# Fitting a nanobody to TsaE

A proline sits in a loop of TsaE, a tRNA threonylcarbamoyladenosine biosynthesis protein from *Robiginitalea biformata*, and our starting nanobody gathers hydrophobic side chains around its ring. Every structure and outcome here is computed rather than measured, with each effect reflecting how a model rates the predicted interface.

Target: MKSLDYSLSQIGEAARFILDNAHSKIVCFKGDLGAGKTTLIKEICTILEIEGQVQSPTFGIANEYTLMDSGESIFHLDCYRINCSEEALDFGIEEYLNNGKYVFIEWPDIVDSLLPEMRTEIVILLLNHESRRLTLKNFNT

Starting nanobody: EVQLVESGGGLVQTGDSLRLSCAASGSTSGIRISAWFRQAPGKQRELVARVTKSGRISYADFAKVRFTISRDTAKQTVYLQMSSLRPEDTAVYYCAVNKGIRLYWGQGTQVTVSS

The predicted pose of the binder on its target:
């Protein structure tokens, strides 16, 4: 388990810390609303140099981006509005998880039973209005 | 490969109703989501409504009250019933299906709502 305290101005450092220390491409983000999960994921995507977003019939639950250099996909799943794990099966969450590509997952608790045992979990805690602590744990490594 | 053919578009007046149809053919097994998108001139394509294989339905906010998506699985056809049409609904309407994580598109059908 590793941790980093960071301010919003240091969000690039936090994003690189995750990329340097995650042992899985399945990366789950836990934290209260407003903790900065989406902002941190977007910063990771910037570092990975995404070039575009692919249309999705999921109203923002499943988001696909393409990498500039390779053209490969990365995925951002936002499970905030999912009411049960069966809804995740409806949009085919297993196909995102079994793709071998990065999958960044917000609000993973509702889909926990569907997640692989080998994954990385990020917990973001607000320390104050400018400062956060992220905790990184690699599972089944 | 999946082929999608939309029909039912046309020129109508403000307040009219219109029903769009999307017939799917080819390799249709594995379709998880069937959806309608629309694209107005000079605008980005936007999701209107979708229905999943299990029957879960979601709508864009602008569509919730006036539009209804439905599916006839025996005919492999998805419908969009549009009521109380307004000039701002003028767009090309596209049928799309998600098979695996890939999205397949029809050629679109024009809906024009005159004031």
């Amino acid at each position: 388990m590793k941790s980093l305290d960071y301010s919003l101005s240091q969000i690039g450092e936090a994003a690189r810390f995750i990329l340097d220390n995650a042992h899985s491409k399945i990366v789950c983000f836990k934290g209260d609303l407003g903790a900065g999960k989406t902002t941190l994921i977007k910063e990771i995507c910037t570092i990975l140099e995404i070039e575009g977003q692919v249309q999705s019939p999921t109203f923002g639950i499943a988001n696909e981006y393409t990498l500039m250099d390779s053209g490969e996909s990365i995925f951002h799943l936002d499970c905030y509005r999912i009411n049960c794990s069966e809804e995740a099966l409806d949009f085919g969450i297993e196909e995102y998880l079994n793709n071998g590509k990065y999958v960044f997952i917000e609000w993973p608790d509702i889909v926990d039973s569907l997640l692989p045992e080998m994954r990385t979990e990020i917990v973001i805690l607000l320390l104050n209005h400018e400062s956060r602590r992220l905790t990184l744990k690699n599972f089944n490594t | 490969e999946v082929q999608l053919v939309e029909s039912g578009g046309g020129l109508v007046q403000t307040g009219d109703s219109l029903r769009l149809s999307c017939a799917a053919s080819g390799s249709t097994s594995g379709i998880r989501i069937s959806a309608w998108f629309r694209q107005a001139p000079g605008k980005q394509r936007e999701l209107v409504a979708r229905v999943t294989k299990s029957g879960r339905i979601s709508y864009a906010d602008f569509a919730k009250v006036r539009f209804t998506i439905s599916r006839d699985t025996a005919k492999q056809t998805v419908y969009l019933q549009m009521s109380s049409l307004r000039p701002e609904d003028t767009a090309v309407y596209y049928c799309a299906v998600n098979k695996g994580i890939r999205l397949y598109w029809g050629q679109g059908t024009q809906v024009t709502v005159s004031s």

Numbering runs sequentially along each chain, without an antibody scheme. The proline is target P57, surrounded by binder I33, F37, L47, N98 and L103, with target F59 close by. The nanobody's binding loops, or CDRs, also reach an acidic, partly helical stretch. Binder R32 forms salt bridges with target E94 and E95, while binder T52, S54 and R56 converge on target D90.

## 1. What do S54H and Y59L do?

This CDR2 pair scores below the starting design, which remains the current lead. Histidine keeps the serine's hydrogen bond to target D90 and adds close contact, while binder position 59 only grazes target F59 either way. These contacts do not explain the loss.

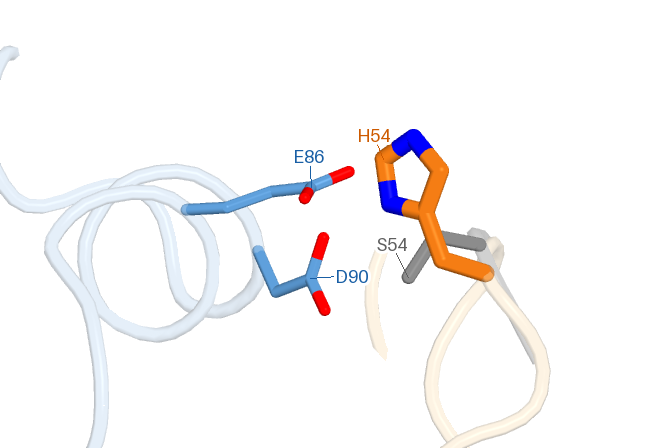
S54H beside target E86 and D90, with the old side chain in gray, the new one in orange and target residues in blue. The close-ups each come from a single predicted structure, whose polar contacts are dashed; the text goes by what most predictions agree on, which may be fewer bonds.

## 2. How do I33M, A35L and Y59S fare?

They bring a large predicted loss. In the current lead, I33 of CDR1 rests against target P57 and F91, while A35 brushes P57 and Y59 is peripheral. The variant cannot be placed reliably. Longer side chains may crowd the proline, but no single change can be blamed.

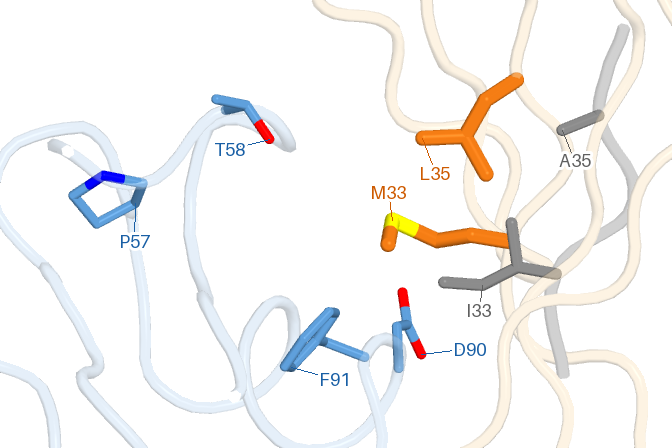
I33M and A35L with target P57, T58, D90 and F91.

## 3. What about I33L and S34A in CDR1?

The variant scores below the current lead. Leucine meets target P57 and F91 as isoleucine does, and binder position 34 has no consistent contact before or after. Elsewhere, binder L103 loses touch with target Q55, suggesting that even conservative changes can shift the fit of another loop.

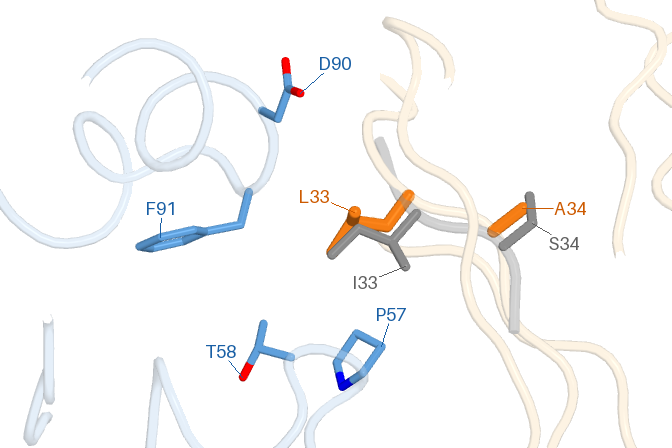
I33L and S34A near target P57, T58, D90 and F91.

## 4. What happens with I33Y and I101F?

The predicted loss is large. Aromatic rings replace two isoleucines, one against target P57 and F91 and the other, in CDR3, against target F75 and Y96. No dependable binding arrangement emerges. The rings may be too bulky for these spots, despite their aromatic neighbors.

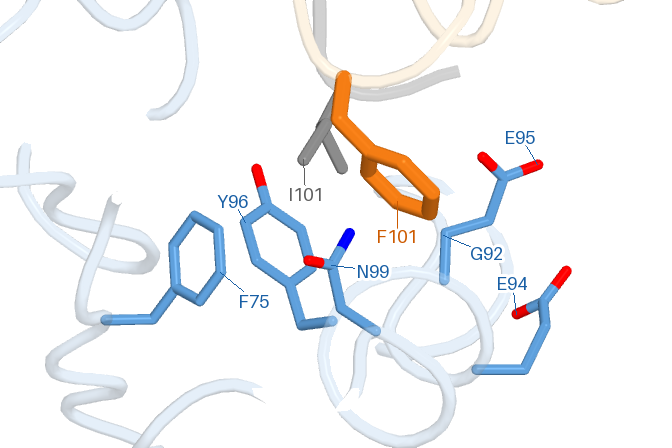
I101F, laid onto the earlier design's pose, near target F75, E95, Y96 and N99.

## 5. Where do R50L and I101L leave the design?

It scores above the starting design and becomes the current lead, so both changes carry forward. In CDR2, L50 keeps the arginine's contact with target F59 and adds T58. Binder L101 retains target F75 and Y96 while reaching E95 and N99.

Framework R45 also gains contact with target Q55, including a backbone hydrogen bond, although binder R32 loses its salt bridge to target E94. Leucine plausibly suits the nonpolar surface around target F59 better than a charged side chain, but either change could drive the gain.

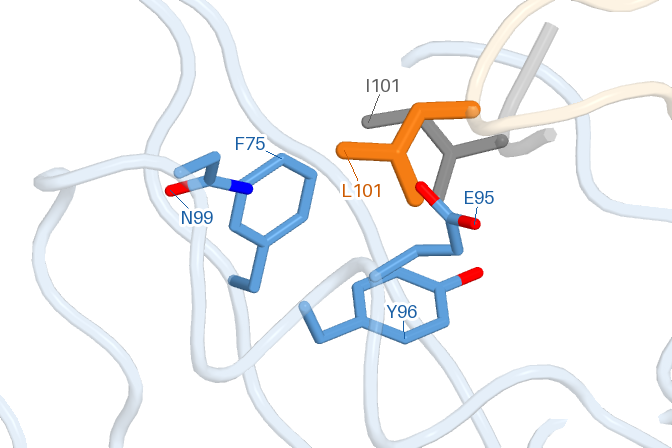
I101L with target F75, E95, Y96 and N99.

## 6. What comes of A35R, R56L and S58G?

The result is a predicted loss. Binder R35 gains hydrogen bonds to the backbone of target S56 and P57. However, L56 gives up the salt bridge to target D90 while picking up F91, and G58 loses most of the serine's contact with target F59. Binder I33 also leaves the proline. The new bonds apparently do not repay these costs.

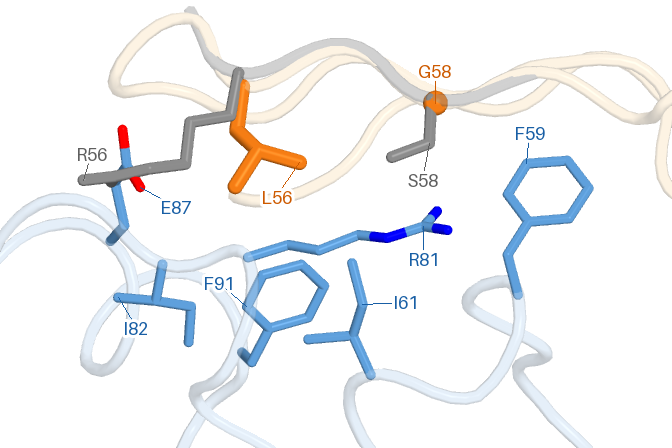
R56L and S58G, with the old binder laid onto the new pose, near target F59, R81, E87 and F91.

## 7. How does CDR3 respond to N98R, G100A and L101K?

This version scores far below the current lead. Binder N98 and G100 only skim the target beforehand, whereas L101 lies against target F75, E95, Y96 and N99. The variant has no trustworthy placement. Although acidic residues are nearby, a lysine's charge may sit poorly beside those aromatic rings.

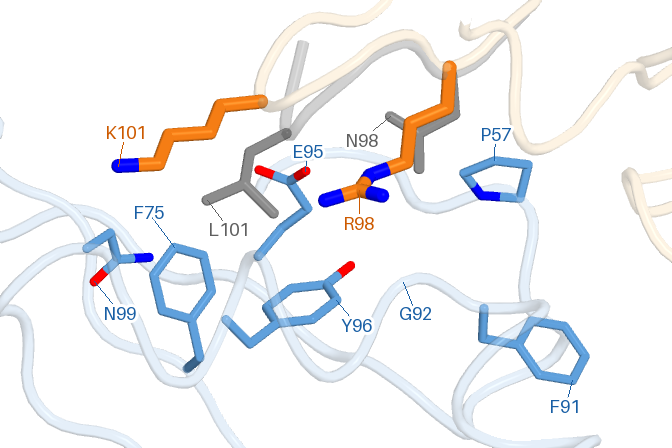
L101K and N98R, laid onto the earlier design's pose, near target P57, F75, E95 and Y96.

## 8. What is the effect of L50W and L103S?

A large predicted loss follows. The leucine against target T58 and F59 becomes much bigger, and the CDR3 leucine against target P57 becomes small and polar. With the complex left uncertain, crowding at one site and lost hydrophobic cover at the other are only possibilities.

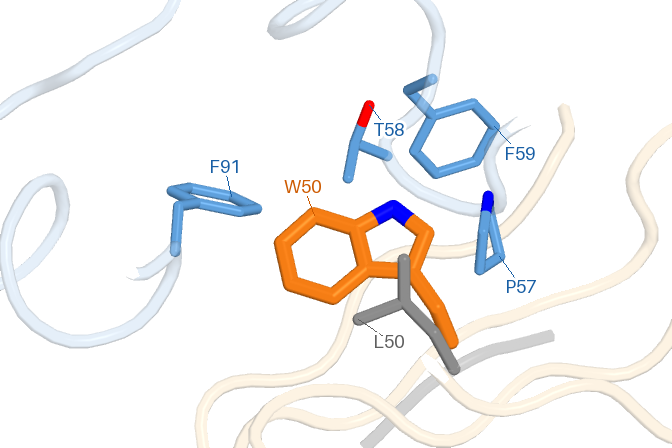
L50W beside target P57, T58, F59 and F91.

## 9. How do R56F, L101I and L103I compare?

Together they score far below the current lead. Binder F56 touches target F91 but gives up the arginine's contact with E87 and salt bridge to D90. Binder I101 no longer reaches target N99, and I103 has no stable contact, where leucine meets P57. Isoleucine branches closer to the backbone than leucine, which may matter at both CDR3 sites.

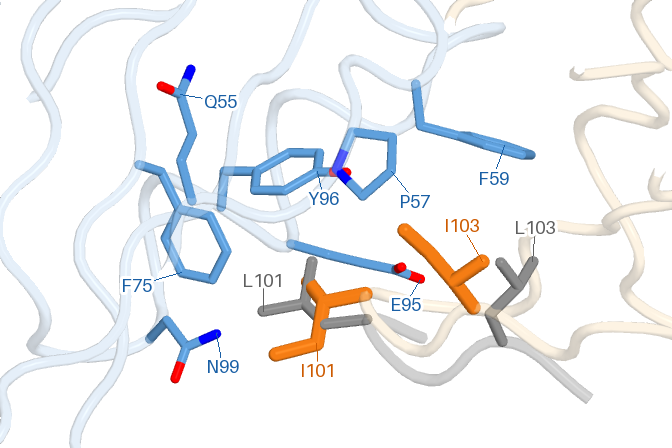
L101I and L103I with target P57, F75, E95, Y96 and N99.

## 10. What follows from T52I, S58R and L101F?

The trio produces a large predicted loss, and its position on the target is unresolved. T52I removes the hydroxyl that bonds to target D90, S58R puts a long, charged chain by target F59, and L101F adds bulk near target F75 and Y96. Any of these could contribute.

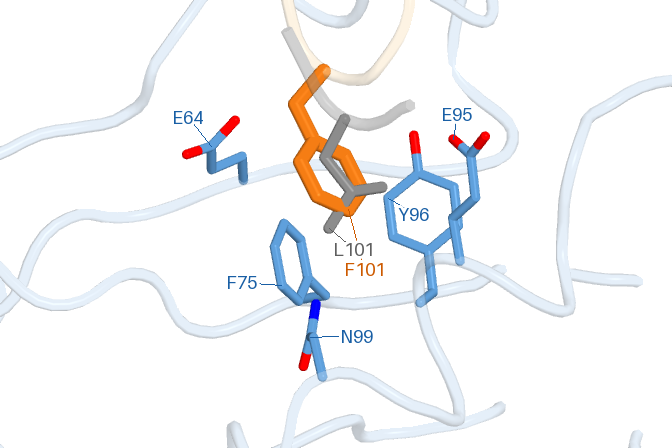
L101F among target E64, F75, E95, Y96 and N99.

## 11. What if I33Y is paired with L103H?

The design scores far below the current lead. Both original side chains touch target P57, and the variant finds no convincing fit. Proline's nonpolar ring may prefer aliphatic neighbors to rigid, more polar rings, though neither change is tested alone.

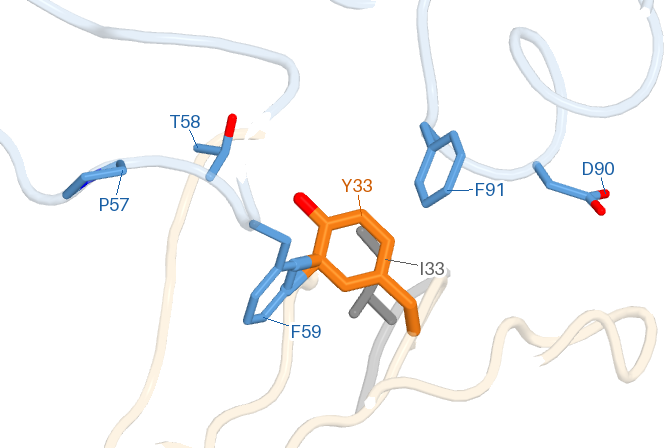
I33Y near target P57, T58, F59, D90 and F91.

## 12. How do T52N, S54K and L101K play out?

They give a large predicted loss. Binder T52 and S54 both hydrogen bond to target D90 in the current lead, while L101 covers target F75 and Y96. The new arrangement is too uncertain to read. L101K also appears in trial 7, making it a suspect without isolating it.

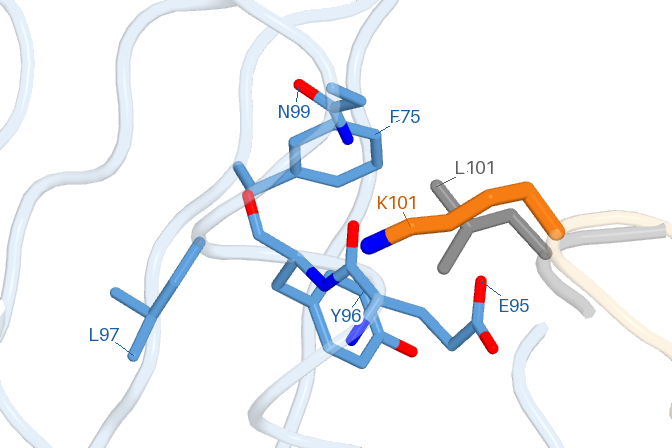
L101K, laid onto the earlier design's pose, beside target F75, E95, Y96 and N99.

## 13. What do A35V and Y59F bring?

This pair lands far below the current lead in score. Valine makes fuller contact with target P57 than alanine does, but binder I33 loses its own contact there. Binder position 59 stays peripheral. As with A35R, a larger residue at 35 seems to displace I33 from the proline.

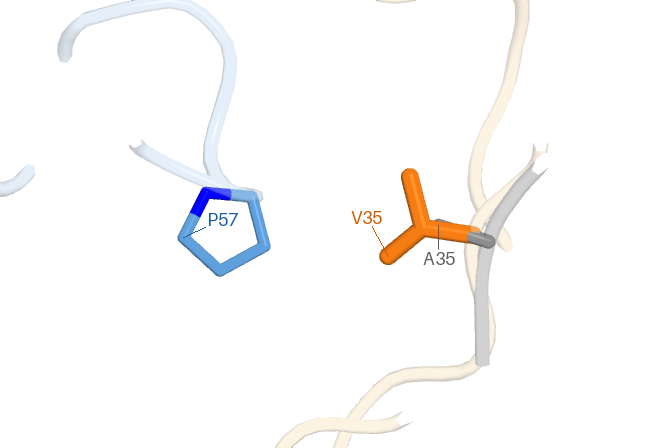
A35V next to target P57.

## 14. Where do L50F and G100E land?

They score far below the current lead. Binder F50 keeps target F59 but trades T58 for F91, and binder I33 and F37 both shift from target P57 to F59. The ring may be rearranging the hydrophobic cluster. Binder E100, like the glycine, only brushes target E95, though repulsion between the two acids could add to the loss.

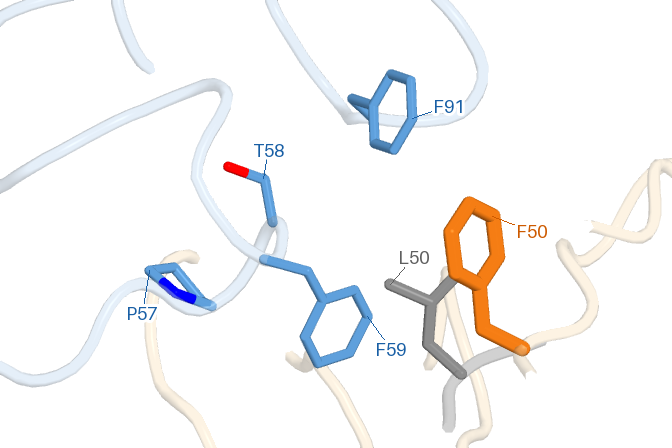
L50F with target P57, T58, F59 and F91.

## 15. What difference do S54T and L103F make?

The outcome is a large predicted loss. Binder T54 preserves the hydrogen bond to target D90, and F103 spreads from target P57 across V54, Q55 and S56. Binder R45 stops nestling against Q55, but the contacts hardly explain so large a drop. Touching more of the target need not mean a better fit.

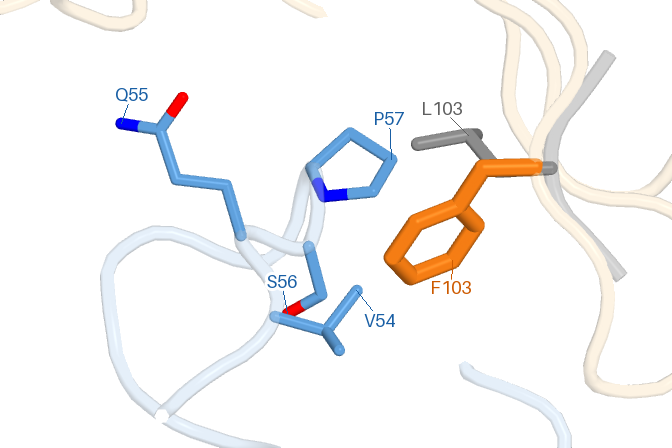
L103F alongside target V54, Q55, S56 and P57.

## 16. How do S54K, S58I and Y59F turn out?

They deliver a predicted gain, and all three join the current lead. Binder K54 lies against target D90, with a backbone hydrogen bond replacing the serine's bond. Binder I58 keeps contact with target F59 and reaches R81, while the binder's own F59 remains marginal.

Binder R56 loses its salt bridge to target D90, but R32 regains target E94, L47 meets target T58 and T52 meets target F91. Isoleucine may offer the target's phenylalanine more nonpolar surface than serine does, although the three changes cannot be separated.

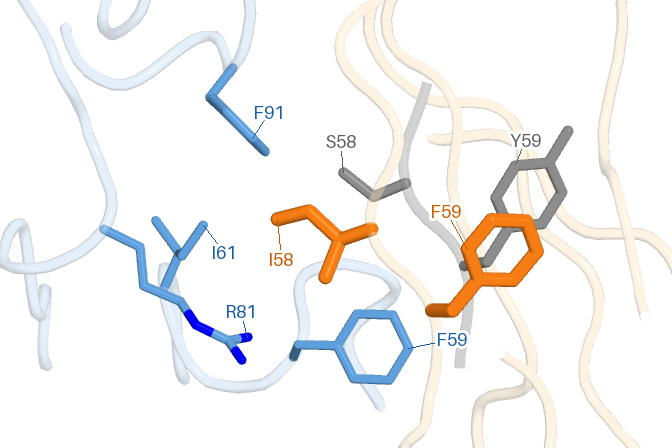
S58I and Y59F near target F59, I61, R81 and F91.

## What this target wants from a binder

The best design combines R50L, S54K, S58I, Y59F and I101L. It scores far above the start, with moderate confidence in its predicted interface. S54K and Y59F also occur in losing variants, a reminder that a combination's result is no verdict on each member.

Final nanobody: EVQLVESGGGLVQTGDSLRLSCAASGSTSGIRISAWFRQAPGKQRELVALVTKKGRIIFADFAKVRFTISRDTAKQTVYLQMSSLRPEDTAVYYCAVNKGLRLYWGQGTQVTVSS

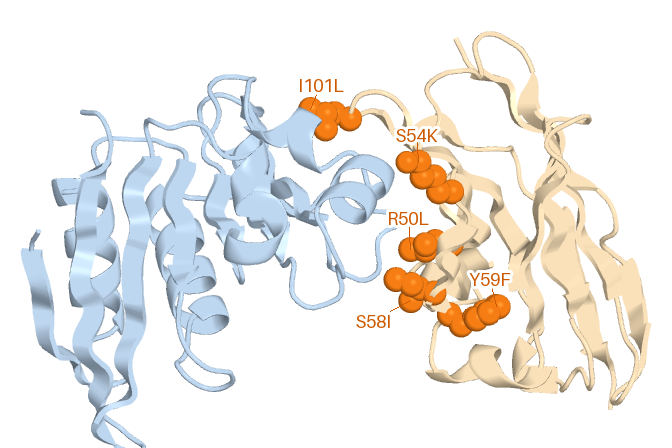
The final complex, with the target in pale blue, the binder in pale orange and side chains that differ from the start as orange spheres.

The predictions favor a closely fitted hydrophobic center. Binder I33, F37, L47 and L103 surround target P57, while L47, L50, I58 and A60 meet target F59. Leucine is favored at binder position 101, which ends up against target E95 and Y96.

Around that center, they favor polar partners for the acidic stretch. Binder R32 pairs with target E94 and E95, and R56 now pairs with target E87. Target D90 takes a hydrogen bond from binder T52 and backbone hydrogen bonds involving K53 and K54. Framework R45 and W105 hold target Q55.

Since every trial combines changes, the warnings are tentative. The predictions favor keeping alanine at binder position 35, isoleucine at 33, threonine at 52, arginine at 56 and leucine at 103, and avoiding lysine at 101 or aromatic rings at 33, 50, 101 and 103.